# Mutating a minibinder against a Riflebacteria chemotaxis protein

The target is a chemotaxis protein from unclassified Candidatus Riflebacteria.

Target sequence: MIEKNKPLSIVKNESEQAILKARAQALAKEPEKIVPASELLEIITFRLGGETYGIESVYVREVYPLRDFTPLPGVPAFILGIINVRGQILSIVNLKVFFKLPGKGLGDLNKVIILHNNLMKFGLLADEIVGTASVLLSTLQLSLPTITGVGREFMKGITAENLIILDGDKLLNERKMIVHEEIAFTASK

Starting binder sequence: MKKYNFKTFEEFAEYAIKELGFSKEDANNFRGTFILMKAPYGDEEYIKYMDKLAEAVDKYINQ

Computed backbone of the complex, before any changes:
């Protein structure tokens, strides 16, 4: 009922005032749970090359153990190879190579983060899985002073704790015409 | 003999479906690799690497 501890400035915040009003209404009638959650990103976190990276969980289908994979000779080094996951062929990319990060090779903790959208799945090689985090989109810094070059376009931003957030939409979609080209494919069958 | 010369992902996917027996899903599962491959490379280098990818995938299917 009475909040014993917080200064009046909390009540002056418009979003906090809206939360307090909704809470008072729930106490007067039926319980209602209202959580302020605008632009909250749910993040799966993992290690690449001595840094911690994250990607929004909405883009993640599953985390798959790295097992047998088929190397692809002659392709760029950031393409680790392909795997078969329950009968589906997926490519795996090594973002340490693509971002030119330090690293030794494969280890016992390697996992594949399988990304997906409505059209496709593919894997990102992780050095290890760390866990999950919730991050406010408004708090991301767009300046990435330690990451330059083409890889930067696939990054959404960085948190104050140095968590680098990948842009799953850009990893899964070419900017232009994926939907129109897909329809043309299907029609040619 | 030059088999490929793909300039777009869609050309690779059509080849994989028609000639390699891929499902649409399996072909589309290479889209992310092509997005990343297209970012650092100009058209000539990209086409070369698409040829190598198609060759390697062809060998995988035939094993």
């Amino acid at each position: 009922m009475i909040e014993k501890n917080k200064p009046l400035s909390i009540v002056k915040n418009e979003s906090e005032q809206a939360i307090l009003k909704a809470r008072a209404q729930a106490l007067a009638k039926e319980p209602e749970k209202i959580v302020p959650a605008s632009e909250l990103l749910e993040i799966i976190t993992f290690r690449l090359g001595g840094e911690t990276y994250g990607i929004e969980s909405v883009y993640v289908r599953e985390v798959y153990p790295l097992r047998d994979f088929t190397p692809l000779p002659g392709v760029p080094a950031f393409i680790l190879g392909i795997i078969n996951v329950r009968g589906q062929i997926l490519s795996i990319v090594n973002l340490k190579v693509f971002f030119k990060l330090p690293g030794k090779g494969l280890g016992d903790l390697n996992k594949v983060i399988i990304l997906h959208n409505n059209l496709m799945k593919f894997g990102l090689l992780a050095d290890e899985i760390v866990g999950t985090a919730s991050v406010l989109l408004s708090t991301l810094q767009l300046s990435l002073p330690t990451i330059t070059g083409v890889g930067r376009e696939f990054m959404k931003g960085i948190t104050a704790e140095n968590l680098i957030i990948l842009d799953g939409d850009k990893l899964l979609n070419e900017r232009k015409m994926i939907v129109h080209e897909e329809i043309a494919f299907t029609a040619s069958k | 003999m030059k088999k490929y010369n793909f300039k777009t992902f869609e050309e690779f996917a059509e080849y994989a479906i028609k000639e390699l027996g891929f499902s649409k899903e399996d072909a589309n599962n290479f889209r992310g690799t092509f997005i990343l491959m297209k970012a650092p490379y100009g058209d000539e280098e990209y086409i070369k690497y698409m040829d190598k990818l198609a060759e390697a995938v062809d060998k995988y299917i035939n094993q």

All structures and binding outcomes here are predictions, and none has been checked by experiment.

## Design 1: L53F

L53F, in the binder's third helix, is predicted to improve binding. Leu53 rests against target Val75 alone, whereas Phe53 also reaches Leu72 and Ile79. The ring plausibly covers this hydrophobic patch more fully, though with some trade-offs: binder Asn29 loses its backbone hydrogen bond to target Ser91, and binder Phe30 loses its packing against target Ile89. This design becomes the parent, the sequence on which further mutations are made.

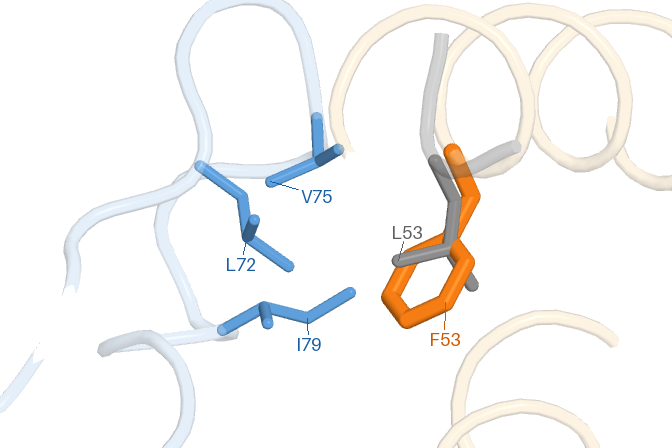
L53F with target Leu72, Val75 and Ile79, showing the old side chain in gray, the new one in orange and target residues in blue. Only one of the repeated predictions is pictured each time, with dashes for its possible hydrogen bonds; the text follows the consensus of the predictions, so the two can differ.

## Design 2: Y49I

Y49I, also in helix 3, is computed to be unfavorable. Both side chains lie against target Pro76, but binder Tyr41 loses its contact with that proline, while binder Phe30 regains target Ile89. Isoleucine branches close to the backbone and may fit this helical site awkwardly. The parent keeps Tyr49.

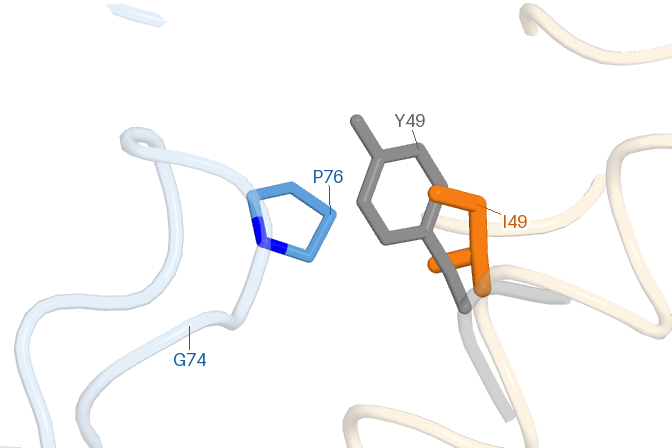
Y49I beside target Gly74 and Pro76.

## Design 3: Y49A

With Y49A, predicted binding is essentially unchanged. Ala49 only grazes target Pro76, and binder Tyr41 again loses that proline. The tyrosine ring therefore seems dispensable, and isoleucine's penalty more likely comes from its own shape than from the missing ring. The parent stays.

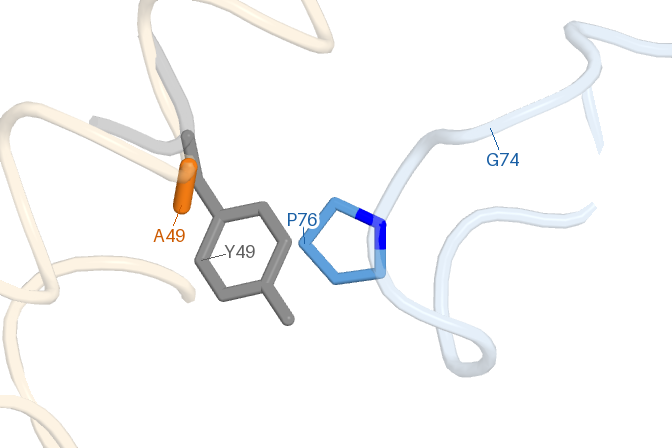
Y49A beside target Gly74 and Pro76.

## Design 4: T33V, Y41F and N62E

Together, T33V in helix 2, Y41F in the following loop and N62E in helix 3 are expected to enhance affinity. Val33 gives up threonine's hydrogen bond to target Ser91 but stays against Ile79. Phe41 meets target Pro76 as tyrosine does, and position 62 has no lasting contact before or after. Binder Phe30 also eases off target Ser91.

Removing hydroxyl groups may make these side chains cheaper to bury against a nonpolar surface, but no single mutation can take the credit. All three pass into the new parent.

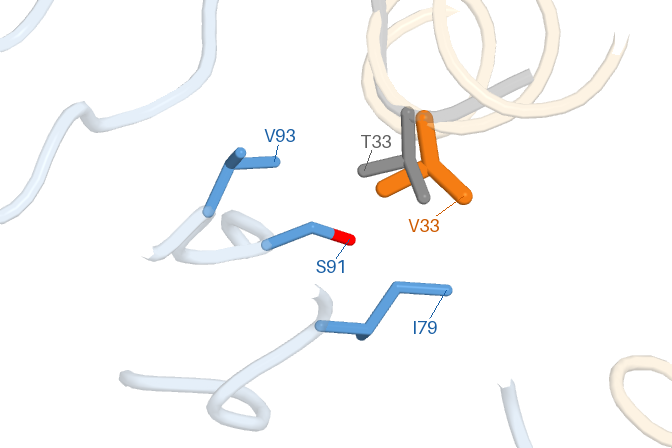
T33V with target Ile79, Ser91 and Val93.

## Design 5: P40A

The loop mutation P40A is computed to be neutral. Ala40 keeps proline's contact with target Phe98 and adds Phe78. Binder Phe41 also gains target Phe78, while binder Met37 loses target Ile79. These hydrophobic gains and losses may cancel, and Pro40 is retained.

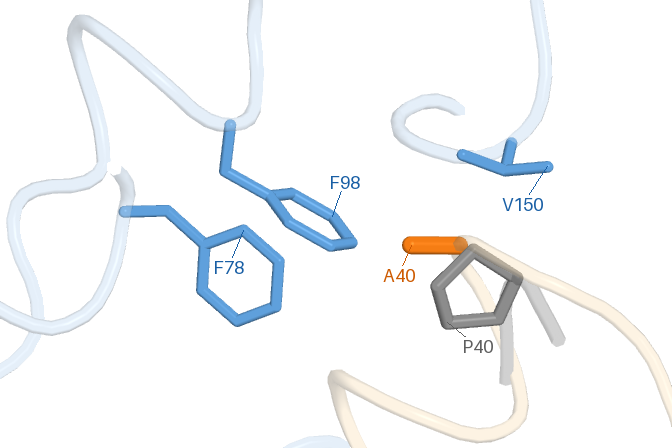
P40A with target Phe78, Phe98 and Val150.

## Design 6: I61A

I61A, near the end of helix 3, is level with the parent by the score. Neither side chain touches the target consistently, so trimming this one presumably costs the interface little. The mutation is not carried forward.

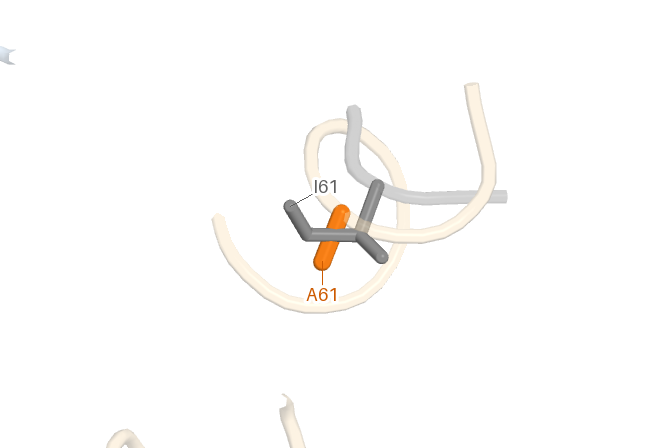
I61A, with no target residue near enough to draw.

## Design 7: F30L, R31K and Y60N

Combining F30L and R31K in helix 2 with Y60N in helix 3 is predicted to impair binding. Position 30 is only lightly engaged either way. Lys31 touches target Met120 and Glu174 but lacks arginine's salt bridge to the glutamate. Tyr60 lies against target Thr70 and Ile82, whereas the smaller Asn60 merely brushes the loop from Thr70 to Pro73, and binder Ile61 takes over the tyrosine's partners. Losing either the salt bridge or the ring's packing could explain the result. The parent is unchanged.

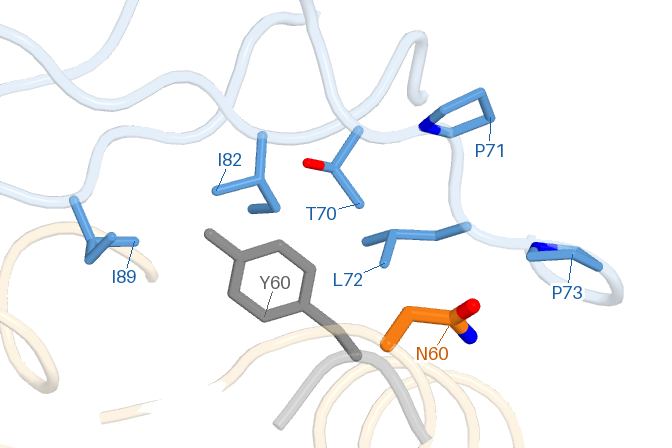
Y60N with target Thr70, Pro71, Leu72, Pro73, Ile82 and Ile89.

## Design 8: K24E

K24E, in helix 2, is expected to leave affinity about where it is. Neither residue has a stable partner on the target, which probably explains why even a charge reversal is tolerated. Lys24 stays.

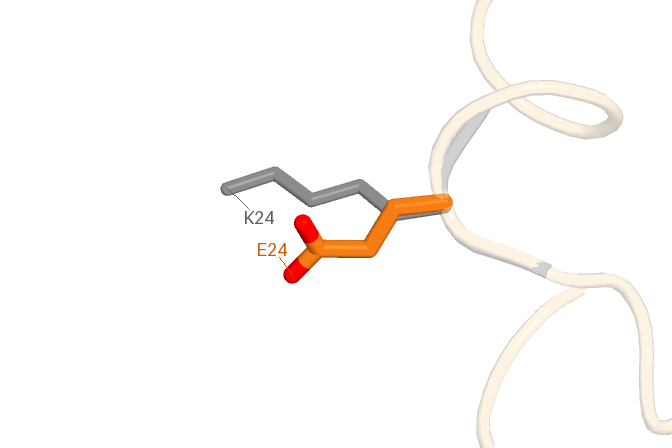
K24E, with no target residue within drawing range.

## Design 9: D26R

By the score, D26R in helix 2 is inferior to the parent. Asp26 both touches target Ile89 and hydrogen-bonds to its backbone. Arg26 keeps only the packing, and binder Glu25 loses its hydrogen bond to target Gln88. A carboxylate can accept a hydrogen bond from a backbone NH and arginine's side chain cannot, so aspartate likely suits this strand better. It remains in the parent.

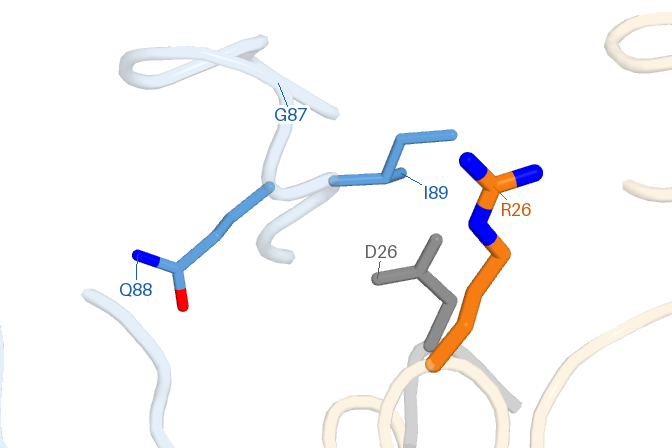
D26R with target Gly87, Gln88 and Ile89.

## Design 10: N29D, F30N and A39L

The helix 2 mutations N29D, F30N and A39L are computed to be strongly unfavorable. In the parent, Asn29 hydrogen-bonds to the backbone of target Ile89 and Lys121, Phe30 skims target Ile82, Ile89 and Ser91, and Ala39 sits against target Phe154. The mutant cannot be placed reliably on the target, so its contacts are unknown. Aspartate lacks asparagine's hydrogen-bond donor, which is one possible cause, but either other mutation could contribute. None is kept.

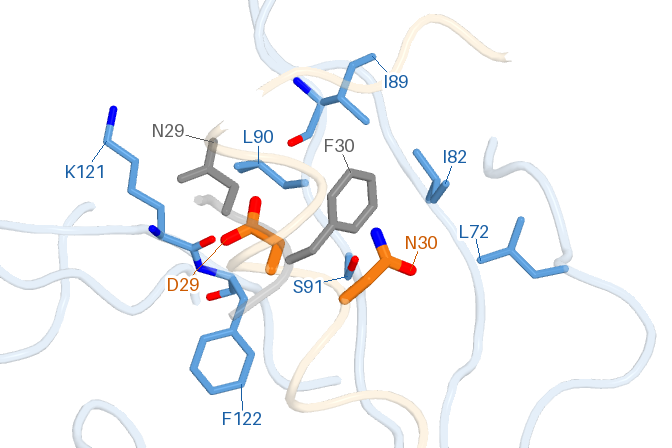
N29D and F30N laid onto the parent's pose, with target residues including Ile82, Ile89, Ser91 and Lys121.

## Design 11: E10L, N29S and Y60F

E10L, N29S and Y60F, one in each helix, are expected to reduce affinity sharply. Leu10 removes a negative charge near target Glu174 and touches Glu182, while Phe60 keeps tyrosine's partners and adds target Ile89. The shorter Ser29 still bonds to the backbone of target Lys121, but loses the bond to Ile89 and the packing against Leu90 and Lys121. Binder Ile35 also loses target Leu172. Position 29 is a reasonable suspect, although it is not tested alone. The parent stands.

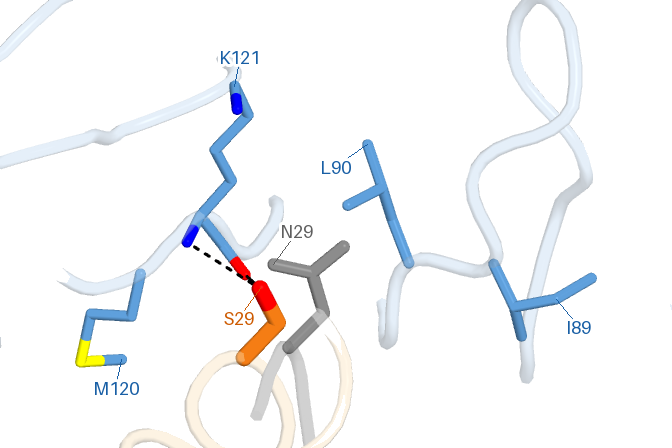
N29S with target Ile89, Leu90, Met120 and Lys121.

## Design 12: A39V, Y49R and F53L

A design with A39V in helix 2 and Y49R and F53L in helix 3 is far inferior by the score. Val39 meets target Glu153 as well as Phe154, Arg49 stays on target Pro76, and Leu53 retains only target Val75. Among other shifts, binder Glu25, Met37 and Phe41 lose target Gln88, Ile79 and Pro76, respectively. Extra bulk at 39 or a charge at 49 may disturb how the binder sits, but the effects are not separated here. All three are dropped.

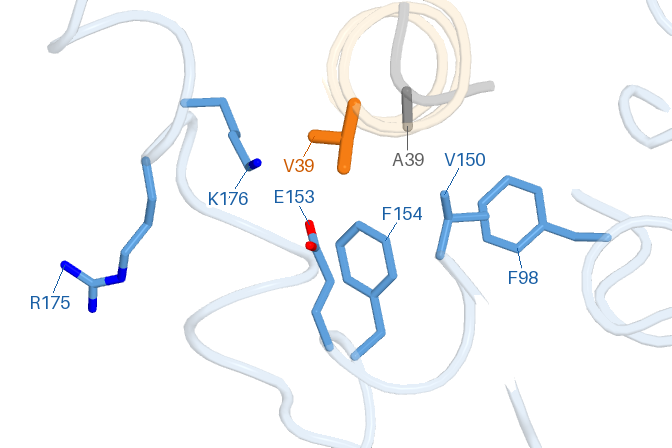
A39V with target residues including Phe98, Val150, Glu153 and Phe154.

## Design 13: F53L

On its own, F53L makes little difference to predicted binding. Leu53 loses target Leu72 and Ile79, but binder Phe30, Phe41 and Tyr49 gain target Ile89, Phe78 and Val75, respectively, perhaps in compensation. The ring's advantage in design 1 thus appears to depend on context, and this reversion alone does not account for design 12. Phe53 stays.

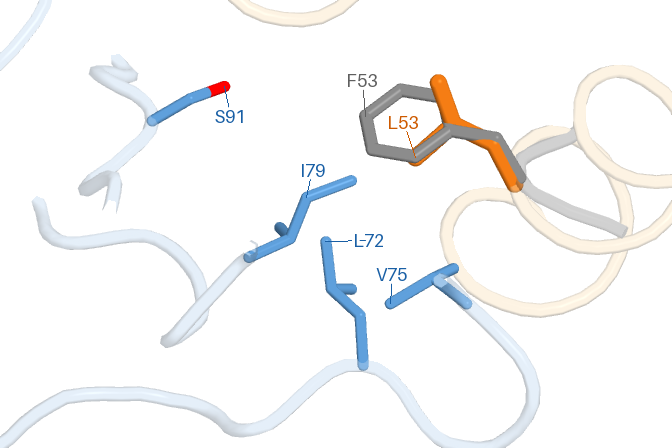
F53L with target Leu72, Val75, Ile79 and Ser91.

## Design 14: D51H

D51H, in helix 3, is computed to be favorable. Neither aspartate nor histidine holds a steady contact with the target, so the contacts do not explain the gain. Removing a negative charge might act indirectly. His51 joins the parent.

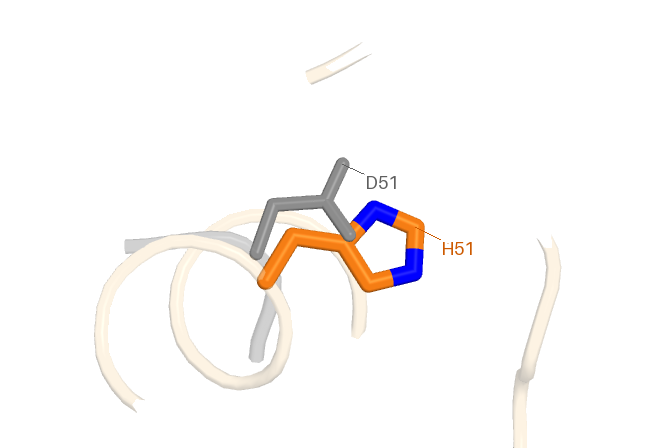
D51H, with no target residue close enough to show.

## Design 15: G32F

In helix 2, G32F is predicted to impair binding. Gly32 scarcely reaches target Met120 and Phe122, whereas Phe32 presses against Val93, Phe122, Phe154 and Leu171. Although some other contacts also form, binder Asp26 loses both its hydrogen bond and its packing with target Ile89, and binder Arg31 leaves target Met120. The ring may shift the helix, costing more than the added hydrophobic contact repays. Gly32 is retained.

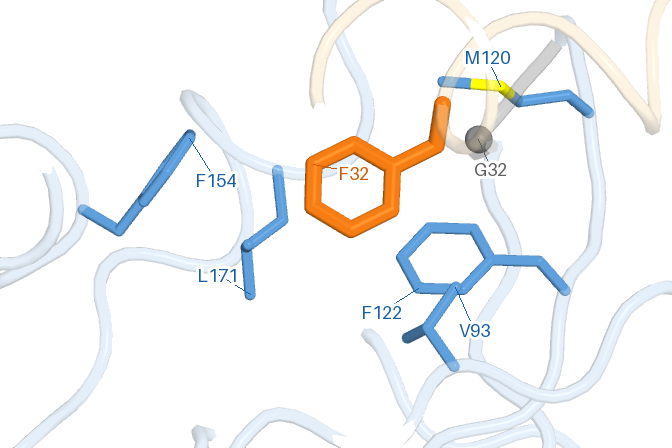
G32F with target Val93, Met120, Phe122, Phe154 and Leu171.

## The resulting binder

Design 14 is the best overall. It carries T33V, Y41F, D51H, L53F and N62E, is far superior to the starting binder by the score, and has a confidently predicted interface.

Final sequence: MKKYNFKTFEEFAEYAIKELGFSKEDANNFRGVFILMKAPFGDEEYIKYMHKFAEAVDKYIEQ

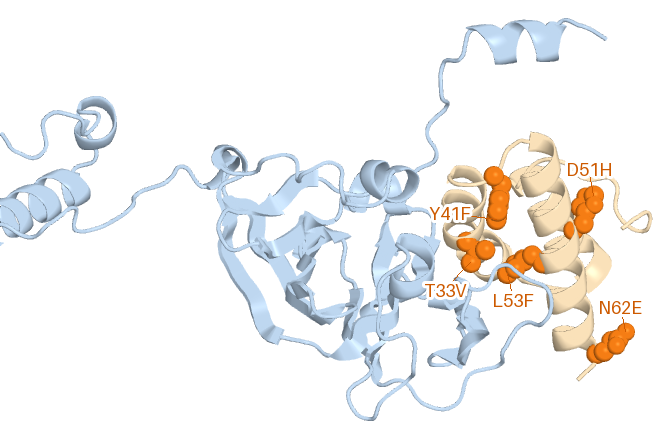
The whole complex, with the target in pale blue, the binder in pale orange and side chains that differ from the start as orange spheres.

## What this target wants from a binder

The predictions favor a broad hydrophobic face. Binder Val33, Ile35, Leu36, Met37, Ala39, Pro40 and Phe41 cover a target surface that includes Pro76, Phe78, Ile79, Val93, Phe98 and Phe154. From helix 3, Phe53, Ala56 and Tyr60 extend this face over target Thr70, Leu72, Val75 and Ile82, and leucine can also serve at 53 in the later background. Ile35, Leu36, Met37 and Ala56 are never mutated, so their importance is inferred from modelled contacts alone.

Beside this face, the favored designs keep specific polar partners: binder Glu25 with target Gln88, Asp26 with the backbone of target Ile89, Asn29 with the backbone of target Lys121, and Arg31 with target Glu174. Of these, only Asp26 is tested singly. Away from the interface, histidine is favored over aspartate at 51 for unclear reasons, and K24E and I61A are tolerated.

The predictions disfavor arginine at binder position 26, phenylalanine at 32 and isoleucine at 49. Less certainly, because these mutations come in groups, they argue against replacing Asn29, enlarging Ala39 or shrinking Tyr60. Overall, they favor nonpolar packing that leaves the side-chain hydrogen bonds to the target's backbone largely in place.